# Comparing antibody variants against a HEAT repeat protein

The target is a HEAT repeat-containing protein from Actinomadura, possibly a single domain of it. Its site is mostly helical and rich in acidic side chains, with some nonpolar and basic ones.

Target: MNDAASIGRLTGRLTGGEPEVRELAAASLGDLLIGACRAGLETSSIVLPLVNALTREADPVVQEEIAHSLGHLVEYGTVPDAIVQPLRECMPRLCREAADHITDVLETAPWEI

Starting antibody Fv: VH: QVQLQESGPGLVKPSETLSLTCTVSGFSIHRIVWHWVRQAPGKGLEWLGVISQDDQIYYNTPFTSRLTISVDTSKNQFSLKLSSVTAADTAVYYCARGKGYTIDHWGQGTLVTVSS VL: EIVLTQSPDFQSVTPKEKVTITCRASQSVSNYLHWYQQKPDQSPKLLIKHASDLESGIPSRFSGSGSGTDFTLTINSLEAEDAATYYCQQGNNILVTFGQGTKLEIK

A model of the two together, with the target as the first chain:
């Protein structure tokens, strides 16, 4: 069964409402990401909304949770090339805890330089 | 203040279904994550499952065939049913509130004994 | 499944001593490692969240440290009321797991 409806609802919650709602949405998308990685399924429908939200998120607690969810790619999947540059560009804006998660992601990315 | 109270029968016969309800006061069950955890006498904590913000339910793997978690938002309650119980299911059962996957409030716990 | 292994399983301690309990994860859990105290016949109580953040109302003699796979709970001058079982718990993902517990008794 495809989780497209759940991804859509959670992506909506990721960009609005209270910080606690965004934080939990990020965590829930991270759990769907683990499932997709383990099943060998396509992950861009989960990963791209998380990266887009991270570039816009100002609350440090929410930043950390989004970054943590993206960090599941390190343990369970592979880091897509397409997110490497956006993550580098937003790094200076991230709180330390979120930056630590993203550093782990970038260190495991396929590296061409 | 958030209060969690487990209720249900304290004694269940083998092969029957264990059924518990957690009543939540001081907080709406719509807004955060709710867990069930159990502890066999003299043993450690065992996570059973959770209902998440998106109404998805996740079970600990050994329990996926026997465990049902449900919510009744009109009563501000969530429930656990564990089918086909044996003596190994004797434990104190806790409902708990999660701020994400950090459990920050625990119910009082209720002992359920599985015995003939 | 992420397995958490605590050490020691049991420790008999003297008041005022410094006590250290460790938790090792089978894979990285980042800083998503939490500590709970459970006194006899009571529910668990959150002590420390995210490896090192002391929960409101918890005495400052409790502290936590670590990240990744190796974590430590420290009690810096044990009080008699600290006799309890201590659990670590990882929240790296929705499939939560607990350590096996460390029981502290007062000598």
């Amino acid at each position: 069964m495809n989780d497209a409806a759940s991804i859509g609802r959670l992506t909506g919650r990721l960009t609005g409402g209270e910080p606690e709602v965004r934080e939990l949405a990020a965590a829930s998308l991270g759990d769907l990401l683990i499932g997709a990685c383990r099943a060998g399924l396509e992950t861009s429908s989960i990963v791209l909304p998380l990266v887009n939200a991270l570039t816009r998120e100002a609350d440090p607690v929410v930043q950390e949770e989004i970054a943590h969810s993206l960090g599941h790619l390190v343990e369970y999947g592979t880091v897509p090339d397409a997110i490497v540059q956006p993550l580098r560009e937003c790094m200076p804006r991230l709180c330390r805890e979120a930056a630590d998660h993203i550093t782990d992601v970038l260190e495991t990315a396929p590296w061409e330089i | 203040q958030v209060q969690l109270q487990e209720s249900g029968p304290g004694l269940v016969k083998p092969s029957e279904t264990l059924s518990l309800t957690c009543t939540v006061s001081g907080f709406s069950i719509h807004r955060i994550v709710w867990h069930w955890v159990r502890q066999a006498p003299g043993k450690g904590l065992e996570w059973l499952g959770v209902i998440s913000q998106d109404d998805q339910i996740y079970y600990n793997t050994p329990f996926t065939s026997r465990l049902t978690i449900s919510v009744d938002t009109s009563k501000n309650q969530f429930s656990l049913k564990l089918s086909s119980v044996t003596a190994a299911d004797t434990a104190v059962y806790y409902c708990a509130r999660g701020k994400g996957y950090t459990i920050d409030h625990w119910g009082q716990g209720t002992l359920v004994t599985v015995s003939s | 499944e992420i397995v958490l292994t605590q050490s020691p399983d049991f420790q008999s301690v003297t008041p005022k001593e410094k006590v250290t309990i460790t938790c090792r994860a089978s894979q990285s859990v980042s800083n998503y490692l939490h500590w709970y105290q459970q006194k006899p016949d009571q529910s668990p109580k959150l002590l420390i969240k995210h490896a090192s953040d002391l929960e409101s109302g918890i005495p400052s003699r409790f502290s936590g440290s670590g990240s990744g796979t190796d974590f430590t709970l420290t009690i810096n001058s044990l009080e008699a009321e600290d006799a309890a079982t201590y659990y670590c718990q990882q929240g790296n993902n929705i499939l939560v797991t607990f350590g096996q517990g460390t029981k502290l008794e007062i000598k």

Numbering is sequential along each chain. All structures and binding effects here come from computation rather than experiment. Each variant is built on, and compared with, the template: the best design so far.

## Variant 1

Heavy-chain Q53R replaces a glutamine that touches target L24 and has a backbone hydrogen bond with R13. Light-chain N92Y replaces an asparagine hydrogen-bonded to target H68.

As I read the prediction, the pair is a loss for binding, so the template stays. No reliable pose emerges, leaving the cause open.

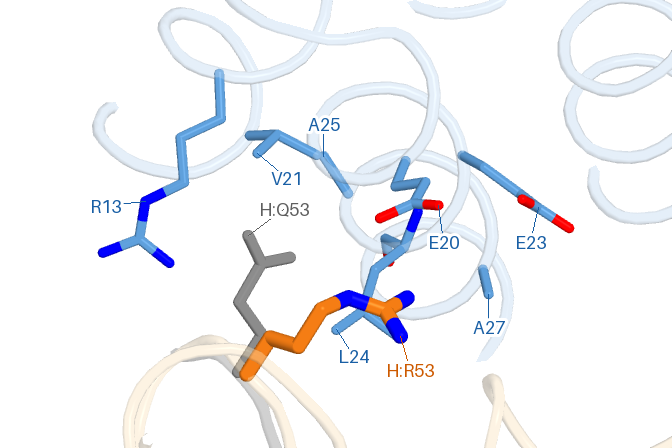
Heavy-chain Q53R overlaid on the template's pose near target R13 and L24, with the old side chain gray, the new orange and target residues blue. Dashes in these pictures mark polar contacts in a single prediction; some don't hold up in repeat predictions, and the text doesn't count them.

## Variant 2

Heavy-chain K99L replaces a lysine that grazes target E23. Light-chain D53K reverses a charge with no steady target partner.

Predicted outcome: a much more stable complex, and both swaps enter the template. The leucine lies against target E20, E23 and L24, while the new lysine forms a salt bridge with target E64 and touches E97. Better packing and a positive charge among acids could each contribute.

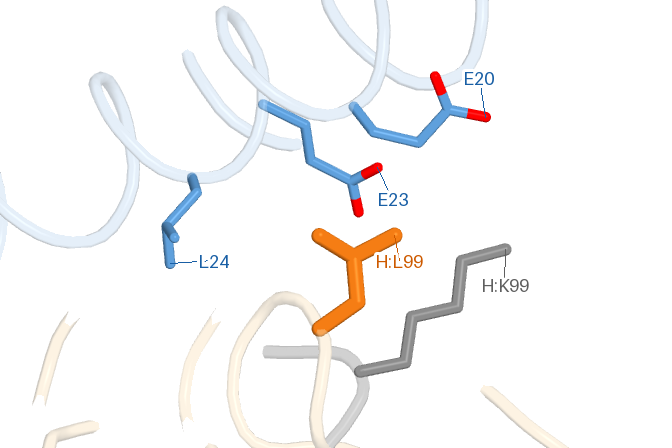
Heavy-chain K99L beside target E20, E23 and L24.

## Variant 3

Heavy-chain R31I replaces an arginine now brushing target E18, V21 and L24. Light-chain N92S shortens a residue hydrogen-bonded to target H68 and, through backbone, H72.

The complex is likely far looser than with the template, which stays. Its geometry is uncertain, but a second setback involving light-chain N92 hints that this asparagine matters.

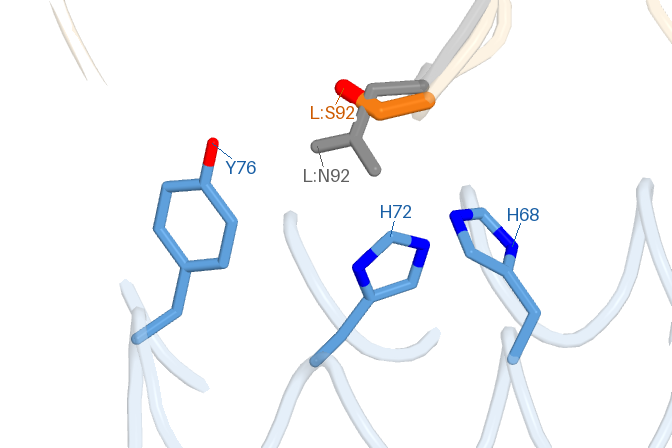
Light-chain N92S overlaid on the template's pose near target H68, H72 and Y76.

## Variant 4

Heavy-chain Q53R and D54R replace a glutamine resting on target L24 and an aspartate salt-bridged to target R9 and R13.

I see a large predicted loss for binding, and neither swap is kept. The antibody cannot be placed reliably; plausibly, the target's arginines repel the new ones.

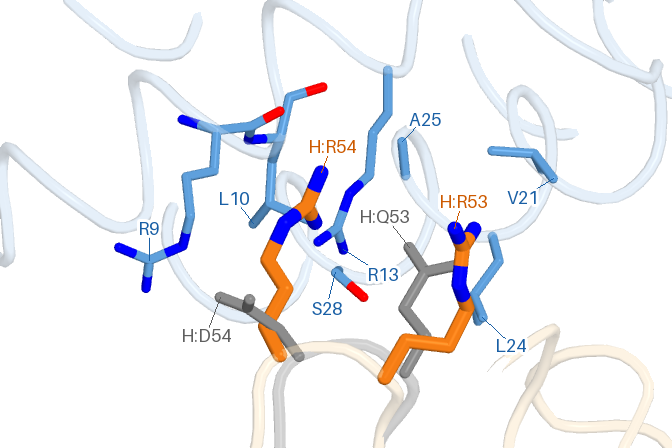
Heavy-chain Q53R and D54R overlaid on the template's pose near target R9, R13 and L24.

## Variant 5

Heavy-chain Y101W enlarges a ring that touches target A27 and hydrogen-bonds to D31. Light-chain Q27L replaces a glutamine hydrogen-bonded to target Y76.

Computed outcome: the pair stabilizes the complex and joins the template. Tryptophan keeps the old contacts and adds target L24, while leucine only skims target E75 and Y76. The broader ring may cover more nonpolar surface, though neither swap is tested alone.

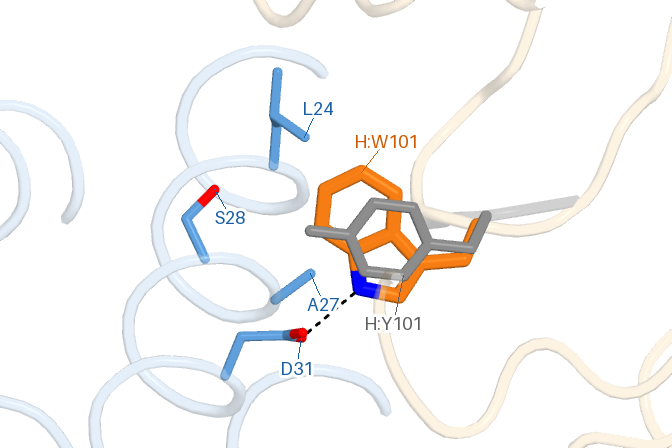
Heavy-chain Y101W beside target L24, A27 and D31.

## Variant 6

Heavy-chain I32Y and light-chain S28Y replace residues that scarcely reach target L24 and E75, respectively.

The complex is predicted to be tighter, and this variant becomes the template. The heavy-chain tyrosine meets target E20, the light-chain one meets E75, and heavy-chain R31 settles against target E18. The rings probably fill space at the interface's edges.

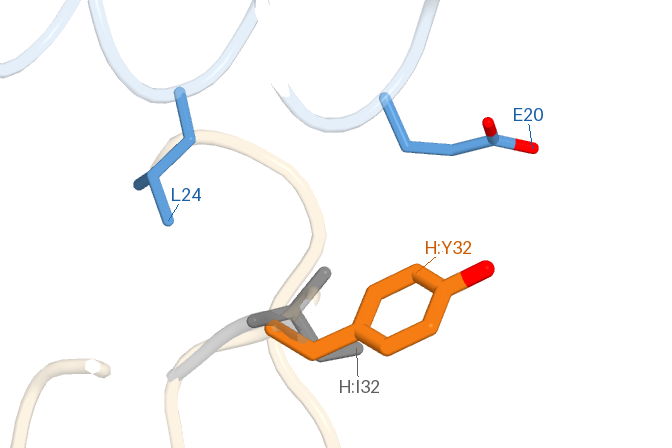
Heavy-chain I32Y beside target E20 and L24.

## Variant 7

Light-chain S30Y replaces a serine grazing target H68 and H101. Light-chain N31D puts a charge where asparagine hydrogen-bonds to target E64 and H101.

To my eye, this is a large computed loss, and the template stands. The tyrosine gains contacts with target D100, H101 and D104, but the aspartate sits near target E64 and E97. Repulsion may outweigh the added packing, and heavy-chain V33 and W101 also lose target L24.

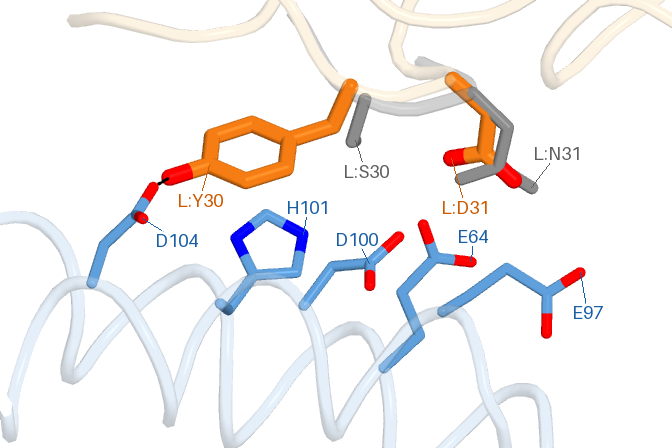
Light-chain S30Y and N31D near target E64, E97, H101 and D104, with the template overlaid on the new pose.

## Variant 8

Heavy-chain L99F enlarges a leucine lying against target E20 and E23. Light-chain Y28S removes the ring resting on target E75.

Modelled outcome: a strongly destabilized complex, so both swaps are dropped. Without a dependable pose, crowding by phenylalanine and lost tyrosine packing are only possibilities.

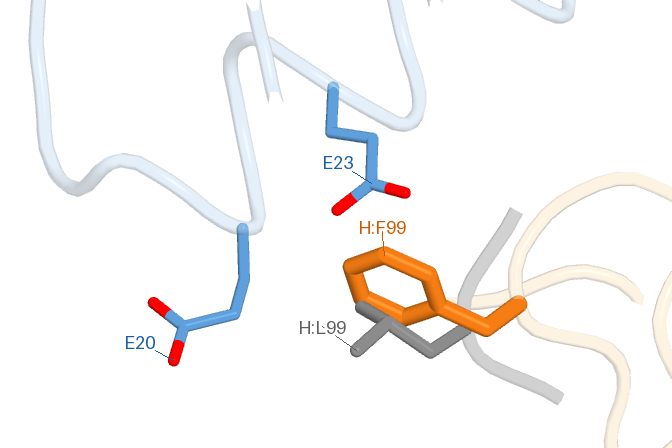
Heavy-chain L99F beside target E20 and E23.

## Variant 9

Heavy-chain W101G removes the ring spanning target L24, A27 and D31. Light-chain N31D again alters the partner of target E64 and H101.

The complex is expected to be looser than with the template, which remains. Glycine makes no lasting contact, and aspartate still bonds to target H101 but lies near acidic E64. Lost packing and repulsion probably share the cost.

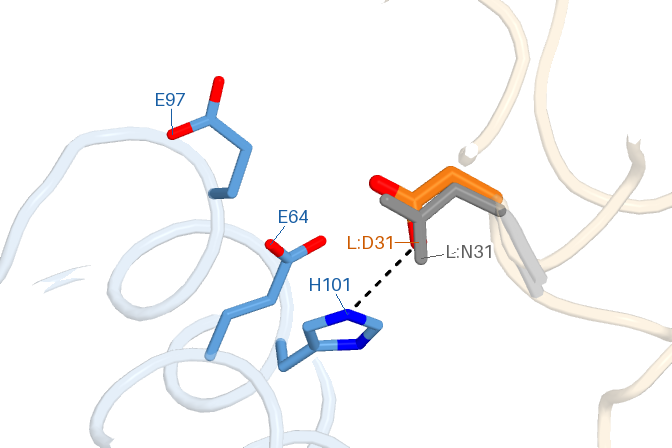
Light-chain N31D beside target E64, E97 and H101.

## Variant 10

Heavy-chain R31W replaces an arginine salt-bridged to target E18. Heavy-chain L99K restores lysine where leucine touches target E20 and E23.

The way I see it, the pair is a predicted non-event, and the template is retained. Tryptophan rests on target E18 and V21, and lysine forms a salt bridge with target E23. One salt bridge may offset the other, and leucine appears not to be essential here.

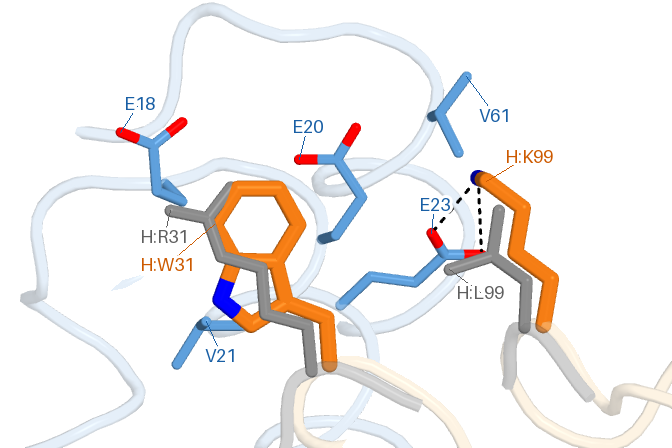
Heavy-chain R31W and L99K beside target E18, E20, V21 and E23.

## Variant 11

Heavy-chain G100D adds an acid where glycine brushes target E23 and A27. Light-chain Y32N removes a tyrosine that lies across target E64, E65 and H68, hydrogen-bonding to E65.

Predicted outcome: a far less stable complex, and neither swap is adopted. The pose is unresolved, but an acid among acids and a missing ring could both hurt.

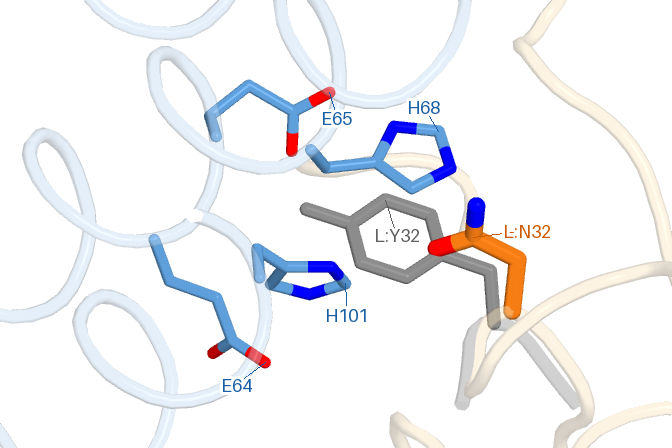
Light-chain Y32N overlaid on the template's pose near target E64, E65 and H68.

## Variant 12

Light-chain N31Y replaces the asparagine bonded to target E64 and H101. Light-chain N93R lengthens a residue in faint contact with target D31 and I34.

The modelled complex is much looser, so the template holds. Either larger side chain might fit poorly, but no trustworthy pose shows this.

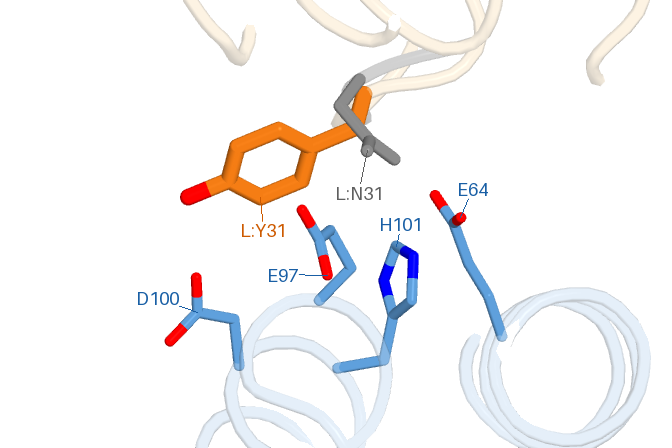
Light-chain N31Y beside target E64, E97 and H101.

## Variant 13

Heavy-chain L99N puts an amide where leucine meets target E20 and E23. Heavy-chain W101M replaces the ring covering target L24, A27 and D31.

I read this as a large predicted loss, and both swaps are discarded. Placement is uncertain, though reduced packing by this loop is a plausible cause.

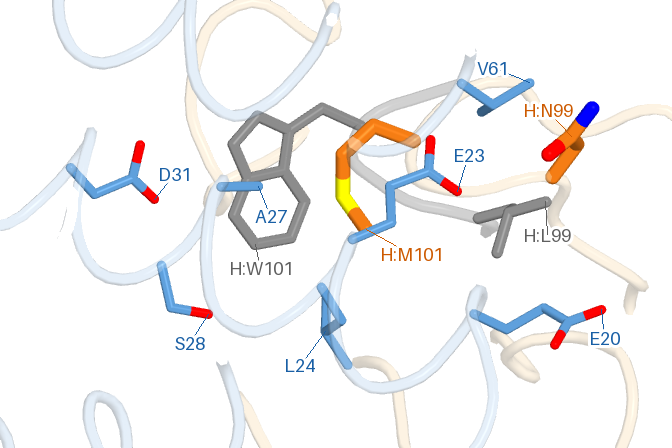
Heavy-chain W101M and L99N beside target E20, E23, L24, A27 and D31.

## Variant 14

Heavy-chain W101Q and light-chain Y32N substitute amides for the aromatic residues hydrogen-bonded to target D31 and E65, respectively.

Computed outcome: the pair greatly destabilizes the complex, and the template stays. No clear pose results. Amides can hydrogen-bond, but probably lack the rings' reach and surface.

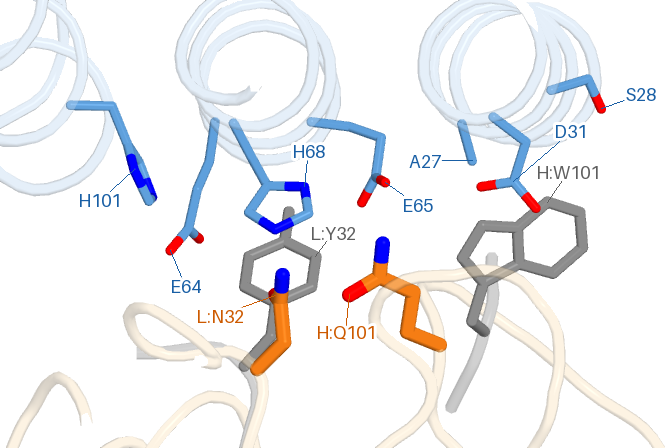
Heavy-chain W101Q and light-chain Y32N overlaid on the template's pose near target A27, D31, E65 and H68.

## Variant 15

Heavy-chain R31S removes the arginine paired with target E18. Heavy-chain G100D again replaces the glycine near target E23 and A27.

The complex is predicted to be looser, and neither swap carries forward. Serine only grazes target V21 and L24, aspartate approaches target E23 and E65, and light-chain H50 loses its packing against target E64. A lost salt bridge plus repulsion would explain the result. The steeper fall of variant 11, which shares G100D, casts suspicion on light-chain Y32N.

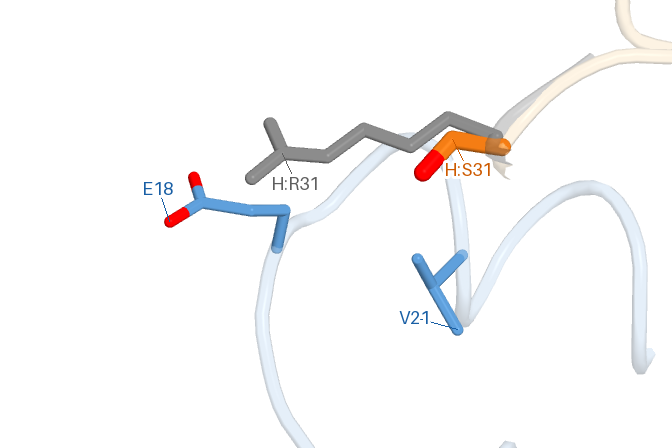
Heavy-chain R31S beside target E18 and V21.

## Variant 16

Heavy-chain V33F enlarges a valine touching target L24. Light-chain Y32L replaces the tyrosine spanning target E64, E65 and H68.

In my reading, this is a large computed loss, leaving the template in place. The new contacts are uncertain, but phenylalanine may be too bulky, and leucine has no hydroxyl to offer target E65.

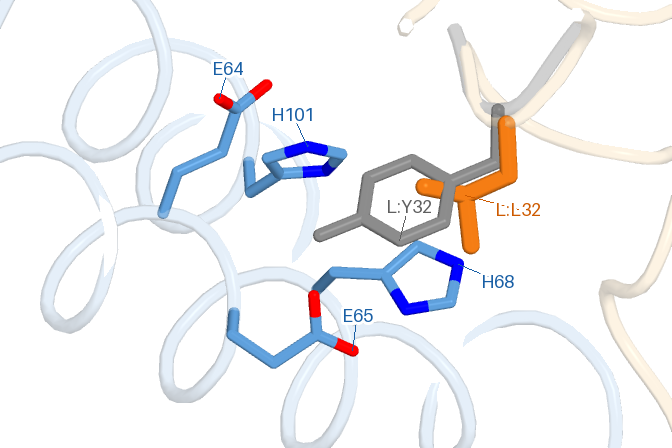
Light-chain Y32L overlaid on the template's pose near target E64, E65 and H68.

## What the target wants

The best design is variant 6, predicted to bind far better than the start. It carries heavy-chain I32Y, K99L and Y101W with light-chain Q27L, S28Y and D53K.

Final antibody Fv: VH: QVQLQESGPGLVKPSETLSLTCTVSGFSIHRYVWHWVRQAPGKGLEWLGVISQDDQIYYNTPFTSRLTISVDTSKNQFSLKLSSVTAADTAVYYCARGLGWTIDHWGQGTLVTVSS VL: EIVLTQSPDFQSVTPKEKVTITCRASLYVSNYLHWYQQKPDQSPKLLIKHASKLESGIPSRFSGSGSGTDFTLTINSLEAEDAATYYCQQGNNILVTFGQGTKLEIK

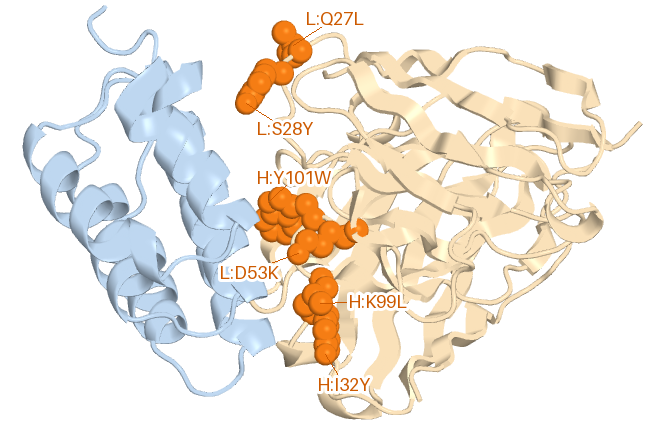
The final complex, with the target pale blue, the antibody pale orange and side chains that differ from the start as orange spheres.

Because every swap comes paired, preferences at single positions are inferences. The predictions favor hydrogen-bonding aromatics at the center: heavy-chain W101 over target L24, A27 and D31, and light-chain Y32 over target E64, E65 and H68. At the edges, they favor heavy-chain Y32 and light-chain Y28 against target E20 and E75.

They also favor complementary charges, with heavy-chain D54 facing target R9 and R13, and light-chain K53 near target E64 and E97. Small neutral amides suit light-chain 31 and 92, which hydrogen-bond to target E64, H101 and H68. Heavy-chain 31 and 99 allow some latitude, since arginine with leucine fares about as well as tryptophan with lysine.

The predictions argue against acids at light-chain 31 or heavy-chain 100, paired arginines at heavy-chain 53 and 54, and smaller side chains in place of the central rings.